# Shaping a minibinder for a frog esterase

The target is 1-alkyl-2-acetylglycerophosphocholine esterase from Xenopus laevis: MGGSSRSVIWIVGDSYIARAHQRLQIYPPGTLLSFLPTQVVIQWFGVGGMRWEQVLLKFAAQMRIAMPPDILVVHCGGNDLGRVSQRELIRVMRCDLERIMQLAPNVKIVFSEMVSRIHWRFVNTWEAIERSRKVINKQSAGIVRKMGGFNVRHKYVVTGDPGYYLKDGVHLSQVGLDIFVLGLQDGIERVLGECVGGARPA

The starting binder has 86 residues: MSESSREAERELMKEIYRILLEALSDSSKSIDEALDEIKRKAFEAVEEGKIDVEMAEELAEWARDMAKALAKNPSLRRILERYLRR

Co-folded model of the target and the binder:
């Protein structure tokens, strides 16, 4: 009869999160990301087509029926690129992340950076959107780190071989999803190590 | 897919990961030899009725793509090694 001081993790995001969750129902490392069930509780809130404005709404809704999480993983923003200016998206992300910290002052936010895509829907120039993605990722990671959080860069999920993308150039293939999940697992593990292992300098 | 078929596929994927990591760390075994071994194991699972042929073919394609990703990304190998120890 072990204690119940498990770390509570919420994972909020768009189709990347939804499809990862769906795959993990069947395949390794499973929906607990290979963490022991005595160590963590993970709740998944992936919604296909999620836009950034839904992140705070989802978080606030869950807060009405549950205690705040110890860790909030957010993967969102890709569906906003090309629809909202870079400056405005950064402003909204900052405001919403600050509001989350007000609602849950002890949460550690893990910003899972937007992944590159072979095809960006609804846009004329791929290069401009890629530049914006990189800037917004960098700015949002900085915001989250100032709040005591972390970021996951997903540098291993790149366009090209070995075919990390489905034919639509937007969604990840099975291999791409598995690599994406390994990145999420590593990021969460680093946060858990910081929280459980104490404050030893690196 | 049944619970026992899902369990068989999960265990096979873990074994595939181990085979790929061994080949990437052991100069005496090539990636091509590892992929051949994986294909044989997937079709042995078909013969045993644990998975179907389509599933085995999908696993073989997945393994080929994953091998390429792991060969190019040593940090992914380390993450996967930690996963397999759990």
């Amino acid at each position: 009869m072990g204690g119940s001081s498990r770390s509570v993790i919420w994972i909020v995001g768009d189709s990347y999160i939804a499809r990862a969750h769906q795959r993990l129902q069947i395949y390794p490392p499973g929906t607990l990301l290979s963490f022991l069930p005595t160590q963590v509780v993970i709740q998944w809130f992936g919604v296909g087509g999620m836009r950034w404005e839904q992140v705070l709404l989802k978080f606030a809704a869950q807060m009405r029926i549950a205690m705040p999480p110890d860790i909030l993983v957010v993967h969102c923003g890709g569906n906003d690129l090309g629809r909202v200016s870079q400056r405005e998206l950064i402003r909204v992300m900052r405001c919403d992340l600050e509001r989350i910290m007000q609602l849950a002052p002890n949460v550690k936010i893990v910003f899972s950076e937007m992944v590159s895509r072979i095809h960006w829907r609804f846009v004329n120039t791929w290069e401009a959107i890629e530049r914006s993605r990189k800037v917004i990722n960098k700015q949002s990671a900085g915001i989250v780190r100032k709040m005591g959080g972390f970021n996951v860069r997903h540098k291993y999920v790149v366009t090209g071989d070995p075919g990390y993308y489905l034919k639509d150039g937007v969604h990840l293939s099975q291999v791409g999803l598995d690599i994406f999940v390994l990145g999420l697992q590593d990021g969460i593990e680093r946060v858990l190590g910081e929280c459980v292992g104490g404050a030893r300098p690196a | 897919m049944s619970e026992s078929s899902r369990e068989a596929e999960r265990e096979l994927m873990k074994e595939i990961y181990r085979i790929l990591l061994e080949a990437l760390s052991d100069s005496s075994k090539s990636i091509d030899e590892a992929l051949d071994e994986i294909k044989r194991k997937a079709f042995e699972a078909v013969e045993e009725g644990k998975i179907d042929v389509e599933m085995a073919e999908e696993l073989a394609e997945w393994a080929r793509d994953m091998a390429k990703a792991l060969a190019k990304n040593p940090s992914l190998r380390r993450i996967l090694e930690r996963y397999l120890r759990r």

The binder's first helix lies against the target's I26, Y27 and P28. Its third and fourth helices cover the target's Y156, Y164 and the helical stretch from Q174 to E189. All structures and binding effects here come from calculation, not experiment.

Mutated positions are always the binder's, and each design is compared with the baseline, the best design so far.

## Design 1

R82 forms salt bridges with the target's D186 and E189. Is predicted binding better after R to Y at position 82?

No, it is worse. Tyrosine hydrogen-bonds to E189 but gives up the charge pairing, which this acidic patch probably prefers.

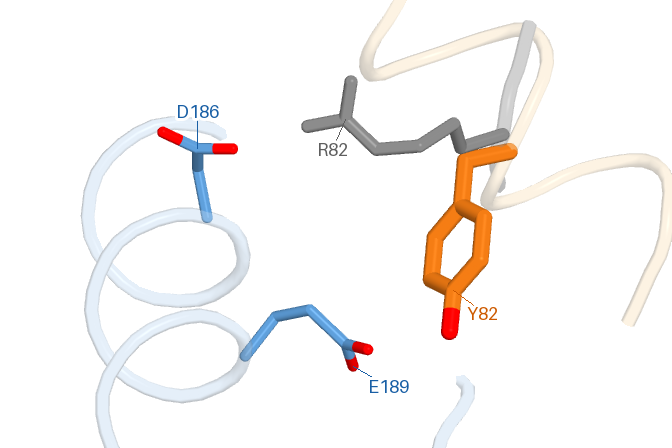
R to Y at position 82 near the target's D186 and E189, with the old side chain gray, the new one orange and target residues blue. Dashes in these pictures mark polar contacts in a single prediction; some don't hold up in repeat predictions, and the text doesn't count them.

## Design 2

W62 rests against the target's Q174 and V175 and hydrogen-bonds to its D178. How does W to Y at position 62 alter the modelled interaction?

It is enhanced, and this becomes the baseline. Tyrosine keeps those contacts and also lies against D178. The binder's Y17 and R10 gain hydrogen bonds to the target's D178 and Q25 backbone, respectively, while its E9 loses one to Y27. The smaller ring may let the helices settle better.

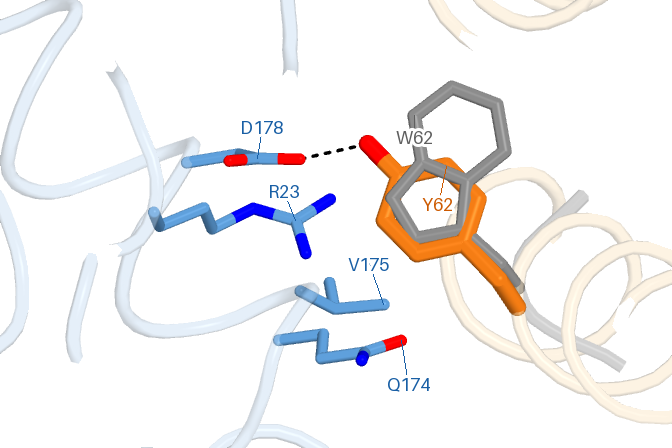
W to Y at position 62, with the target's R23, Q174, V175 and D178.

## Design 3

L76 touches the target's Y156 and I179. With L to V at position 76, how would expected affinity compare?

It is lower. Valine touches only I179, and the binder's R10 loses its hydrogen bonds to the target's backbone. The shorter side chain seems unable to span this hydrophobic patch.

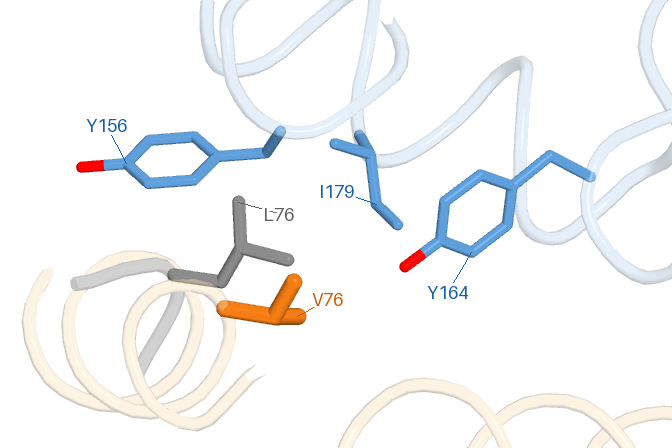
L to V at position 76, with the target's Y156, Y164 and I179.

## Design 4

Y62 sits against the target's Q174, V175 and D178, hydrogen-bonding to the last. Does Y to L at position 62 improve predicted binding?

No, it is far worse, and the binder cannot be placed reliably. Leucine lacks the ring and hydrogen-bond donor shared by tryptophan and tyrosine, so either or both may matter.

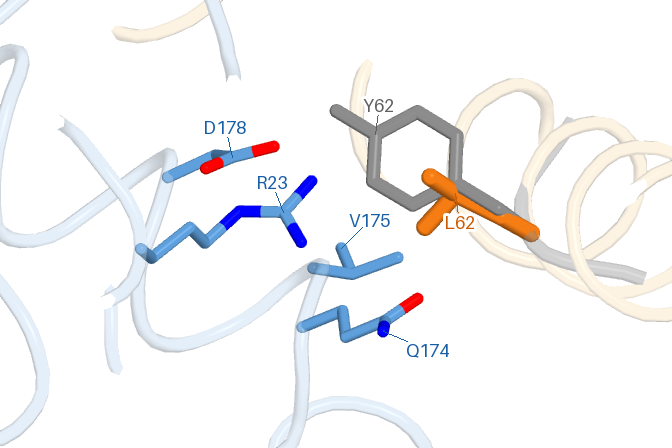
Y to L at position 62, laid onto the earlier pose, with the target's R23, Q174, V175 and D178.

## Design 5

K14 touches the target's P28, and D65 grazes its G163 and V175. What do K to I at position 14 and D to V at position 65 do to the computed interaction?

They strengthen it, and both are carried forward. I14 still touches P28, while V65 nestles against the target's G163, Y164 and V175. The binder's E9 regains its hydrogen bond, L76 reaches the target's L182, and R10 loses its bond to Q25. Valine plausibly suits this nonpolar patch better than a carboxylate, though this design cannot separate the mutations.

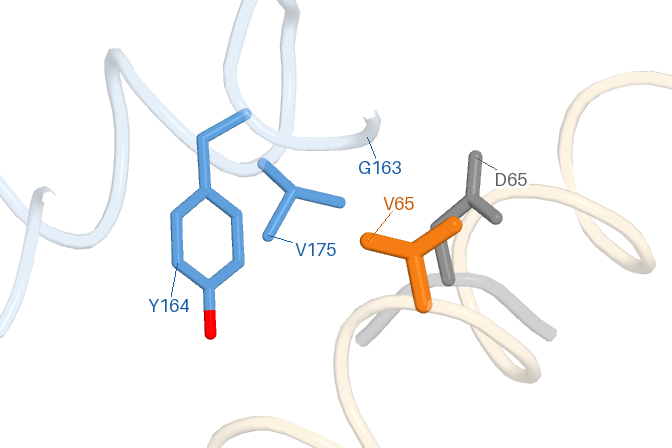
D to V at position 65, with the target's G163, Y164 and V175.

## Design 6

Y17 and Y62 both hydrogen-bond to the target's D178. Imagine Y to P at position 17 with Y to E at position 62: how would predicted affinity compare?

It is far lower, with no trustworthy binding arrangement. Proline may disrupt the first helix and glutamate may repel D178; either could be responsible.

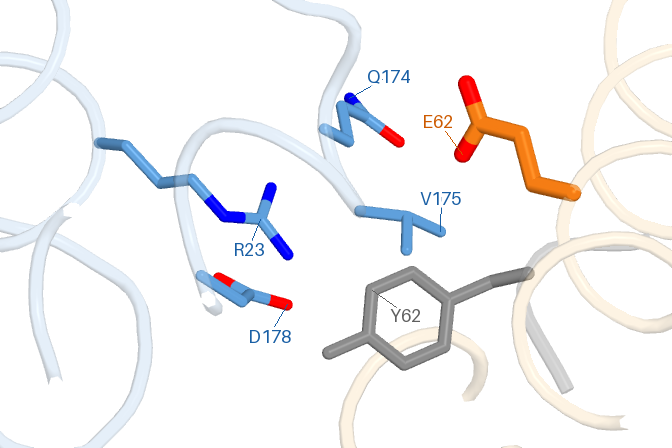
Y to E at position 62, with the target's R23, Q174, V175 and D178.

## Design 7

R6 leans on the target's I26. Is modelled binding better after R to E at position 6?

Yes, and glutamate joins the baseline. It touches the same I26, so the contacts do not explain the gain.

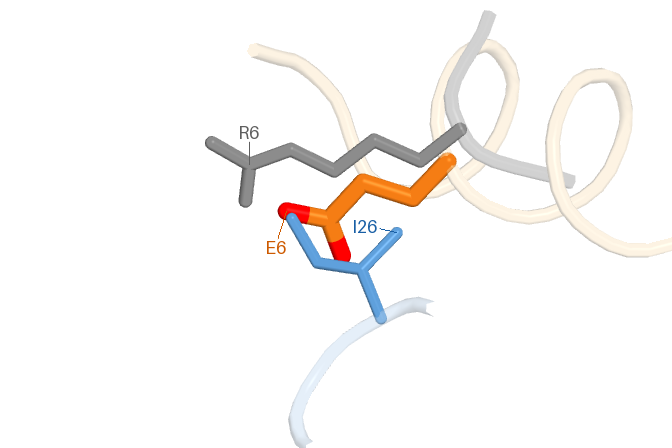
R to E at position 6, with the target's I26.

## Design 8

E58 brushes the target's Q174, while R82 pairs with its D186 and touches E189. How do E to I at position 58 and R to E at position 82 change the predicted interaction?

It is diminished, and the binder sits differently. I58 meets the target's D161, G163, Y164 and V175, but E82 makes no lasting contact. Repulsion from the acidic patch would fit design 1, although neither mutation is isolated.

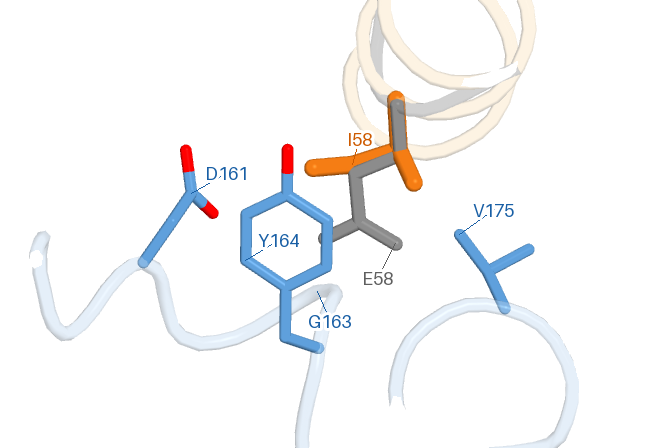
E to I at position 58, with the old binder laid onto the new pose, beside the target's D161, G163, Y164 and V175.

## Design 9

I14 touches the target's P28, and K72 forms a salt bridge with its D161. Given I to L at position 14 and K to R at position 72, what affinity is expected?

Roughly the same, so the baseline stands. Both replacements preserve the chemistry and the contacts.

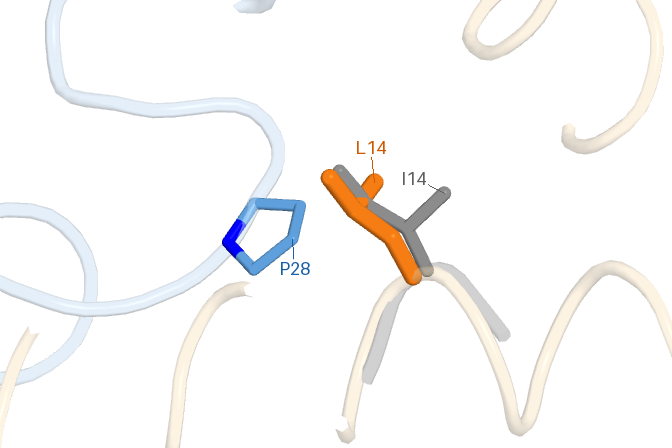
I to L at position 14, with the target's P28.

## Design 10

E6 touches the target's I26, and N73, in a loop, touches its Y156. Is predicted binding better with E to D at position 6 and N to D at position 73?

No, it is worse. Both contacts persist, leaving the loss unexplained and attributable to neither mutation alone.

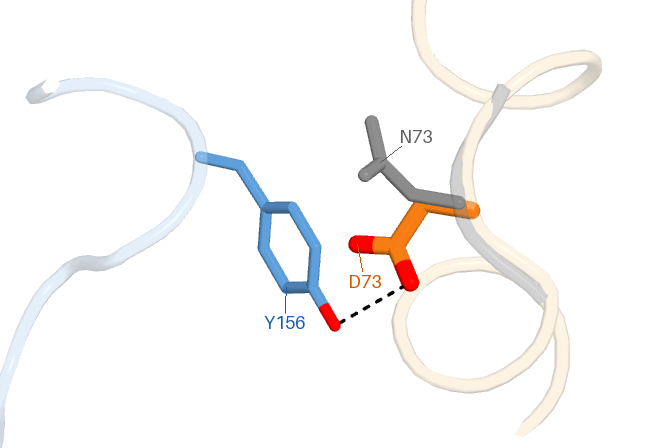
N to D at position 73, with the target's Y156.

## Design 11

Y83 lies against the target's P28, P29 and S34. How does Y to M at position 83 affect the computed interaction?

It is enhanced, and methionine is kept. M83 leaves P28, retains P29 and S34, and reaches the target's L182 and Q185, although the binder's R86 loses a hydrogen bond to S34. A flexible nonpolar chain probably fits this space better than a rigid ring.

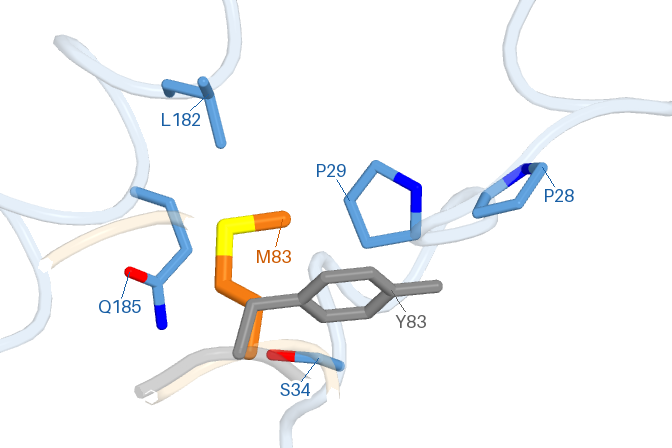
Y to M at position 83, with the target's P28, P29, S34, L182 and Q185.

## Design 12

I14 rests on the target's P28. Suppose it reverts, by I to K at position 14: how would predicted affinity compare?

It is comparable, and isoleucine stays. Lysine also touches P28, and the binder's R82 gains a salt bridge to the target's E189. This suggests that V65 supplied most of the gain in design 5.

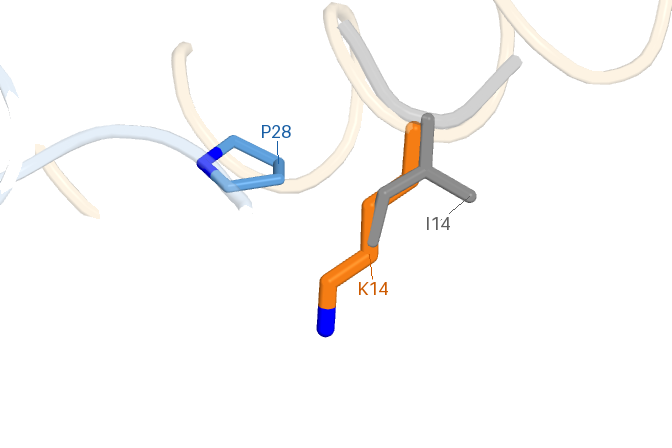
I to K at position 14, with the target's P28.

## Design 13

E47, in the second helix, has no persistent contact with the target. Does E to D at position 47 improve modelled binding?

No, it is essentially unchanged, and the baseline stands. Aspartate likewise stays clear of the interface.

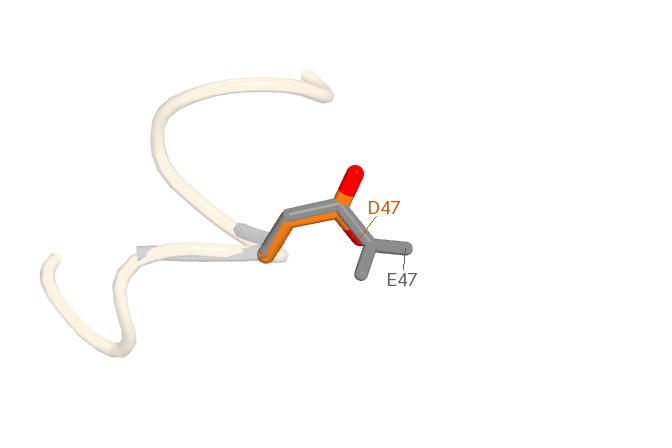
E to D at position 47, with no target residue close enough to draw.

## Design 14

E9 touches and hydrogen-bonds to the target's Y27. How does E to A at position 9 alter the predicted interaction?

Hardly at all, so E9 stays. Alanine still touches Y27, and the hydrogen bond appears dispensable. The binder's M1 picks up the target's I26, while M83 slips off S34.

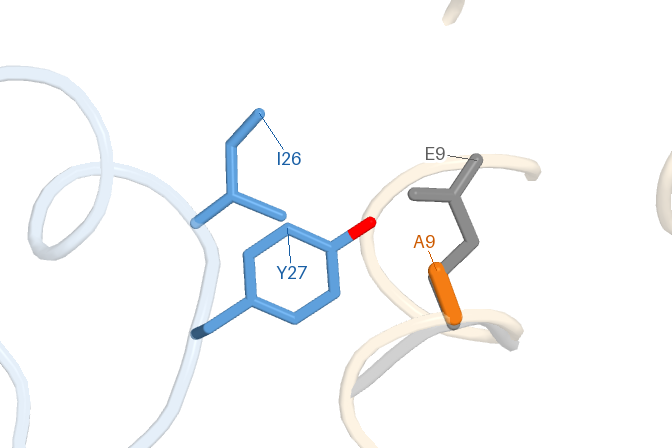
E to A at position 9, with the target's I26 and Y27.

## Design 15

S75 sits against the target's Y156. With S to G at position 75, how would expected affinity compare?

It is about equal, and serine stays. Glycine only skims Y156, while the binder's R82 gains a salt bridge to the target's E189. The serine contact probably adds little.

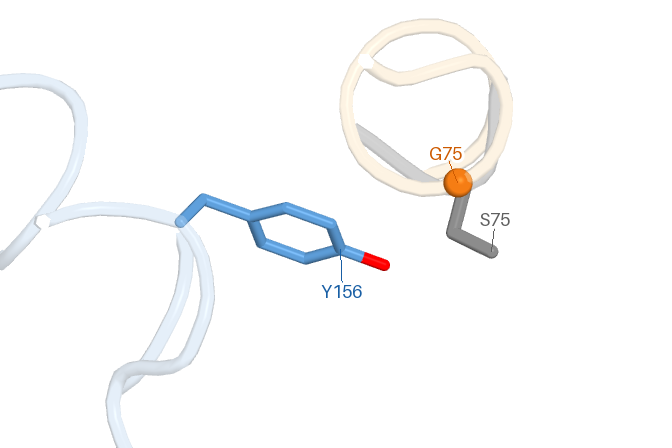
S to G at position 75, with the target's Y156.

## Design 16

M83 contacts the target's P29, S34, L182 and Q185. Is predicted binding better after M to R at position 83?

No, it is worse, despite new salt bridges to the target's D186 and E189 and a hydrogen bond to its Q185 backbone. Arginine abandons P29 and S34, and the binder's Y17, I79 and R82 lose contacts with P28, D186 and Q185, respectively. The added charge pairing apparently cannot repay the disturbed fit.

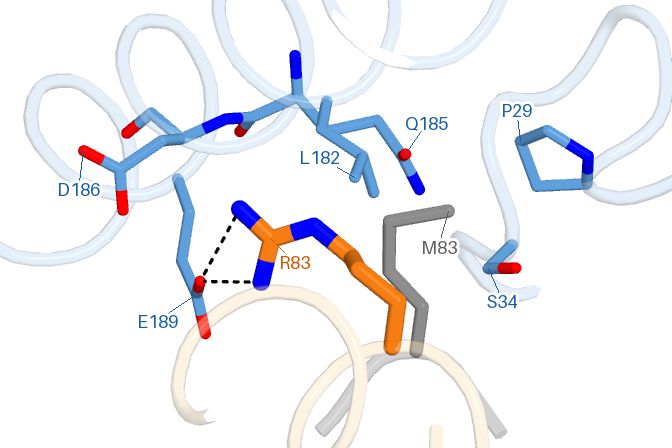
M to R at position 83, with the target's P29, S34, L182, Q185, D186 and E189.

## Design 17

N73 touches the target's Y156. What does N to H at position 73 do to the computed interaction?

It leaves it much as it was, and asparagine stays. Histidine meets the same Y156, apparently with no added benefit.

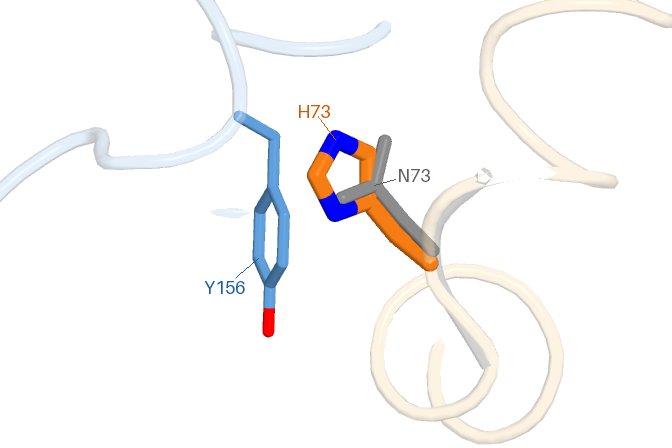
N to H at position 73, with the target's Y156.

## What the target wants

The best binder is design 11, which carries E6, I14, Y62, V65 and M83 and is predicted to bind far better than the start: MSESSEEAERELMIEIYRILLEALSDSSKSIDEALDEIKRKAFEAVEEGKIDVEMAEELAEYARVMAKALAKNPSLRRILERMLRR

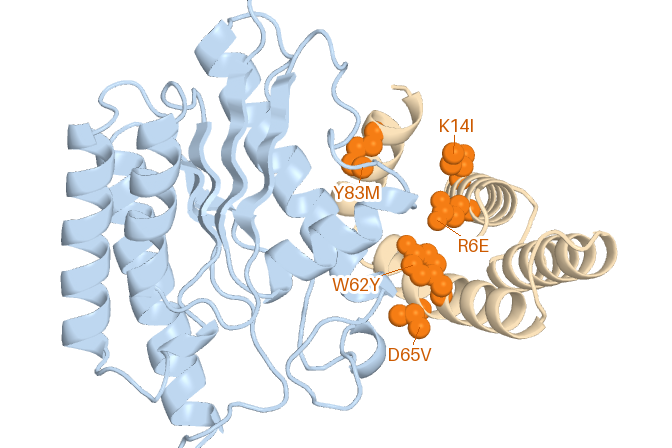
The final complex, with the target pale blue, the binder pale orange and side chains that differ from the start as orange spheres.

The predictions favor an aromatic hydrogen-bond donor at binder position 62, with tyrosine ahead of tryptophan, joining Y17 at the target's D178. Around it they favor nonpolar side chains: valine at 65 against the target's G163, Y164 and V175, leucine at 76 across Y156, I179 and L182, and methionine at 83 between P29 and L182.

Arginine at 82 appears to suit the target's acidic D186 and E189, and glutamate beats arginine at 6 for unclear reasons. Positions 9, 14, 47, 72, 73 and 75 tolerate at least some substitution.

The predictions argue against leucine at 62, shortening 76, removing the positive charge at 82 and placing arginine at 83, where extra salt bridges seem to matter less than a close fit.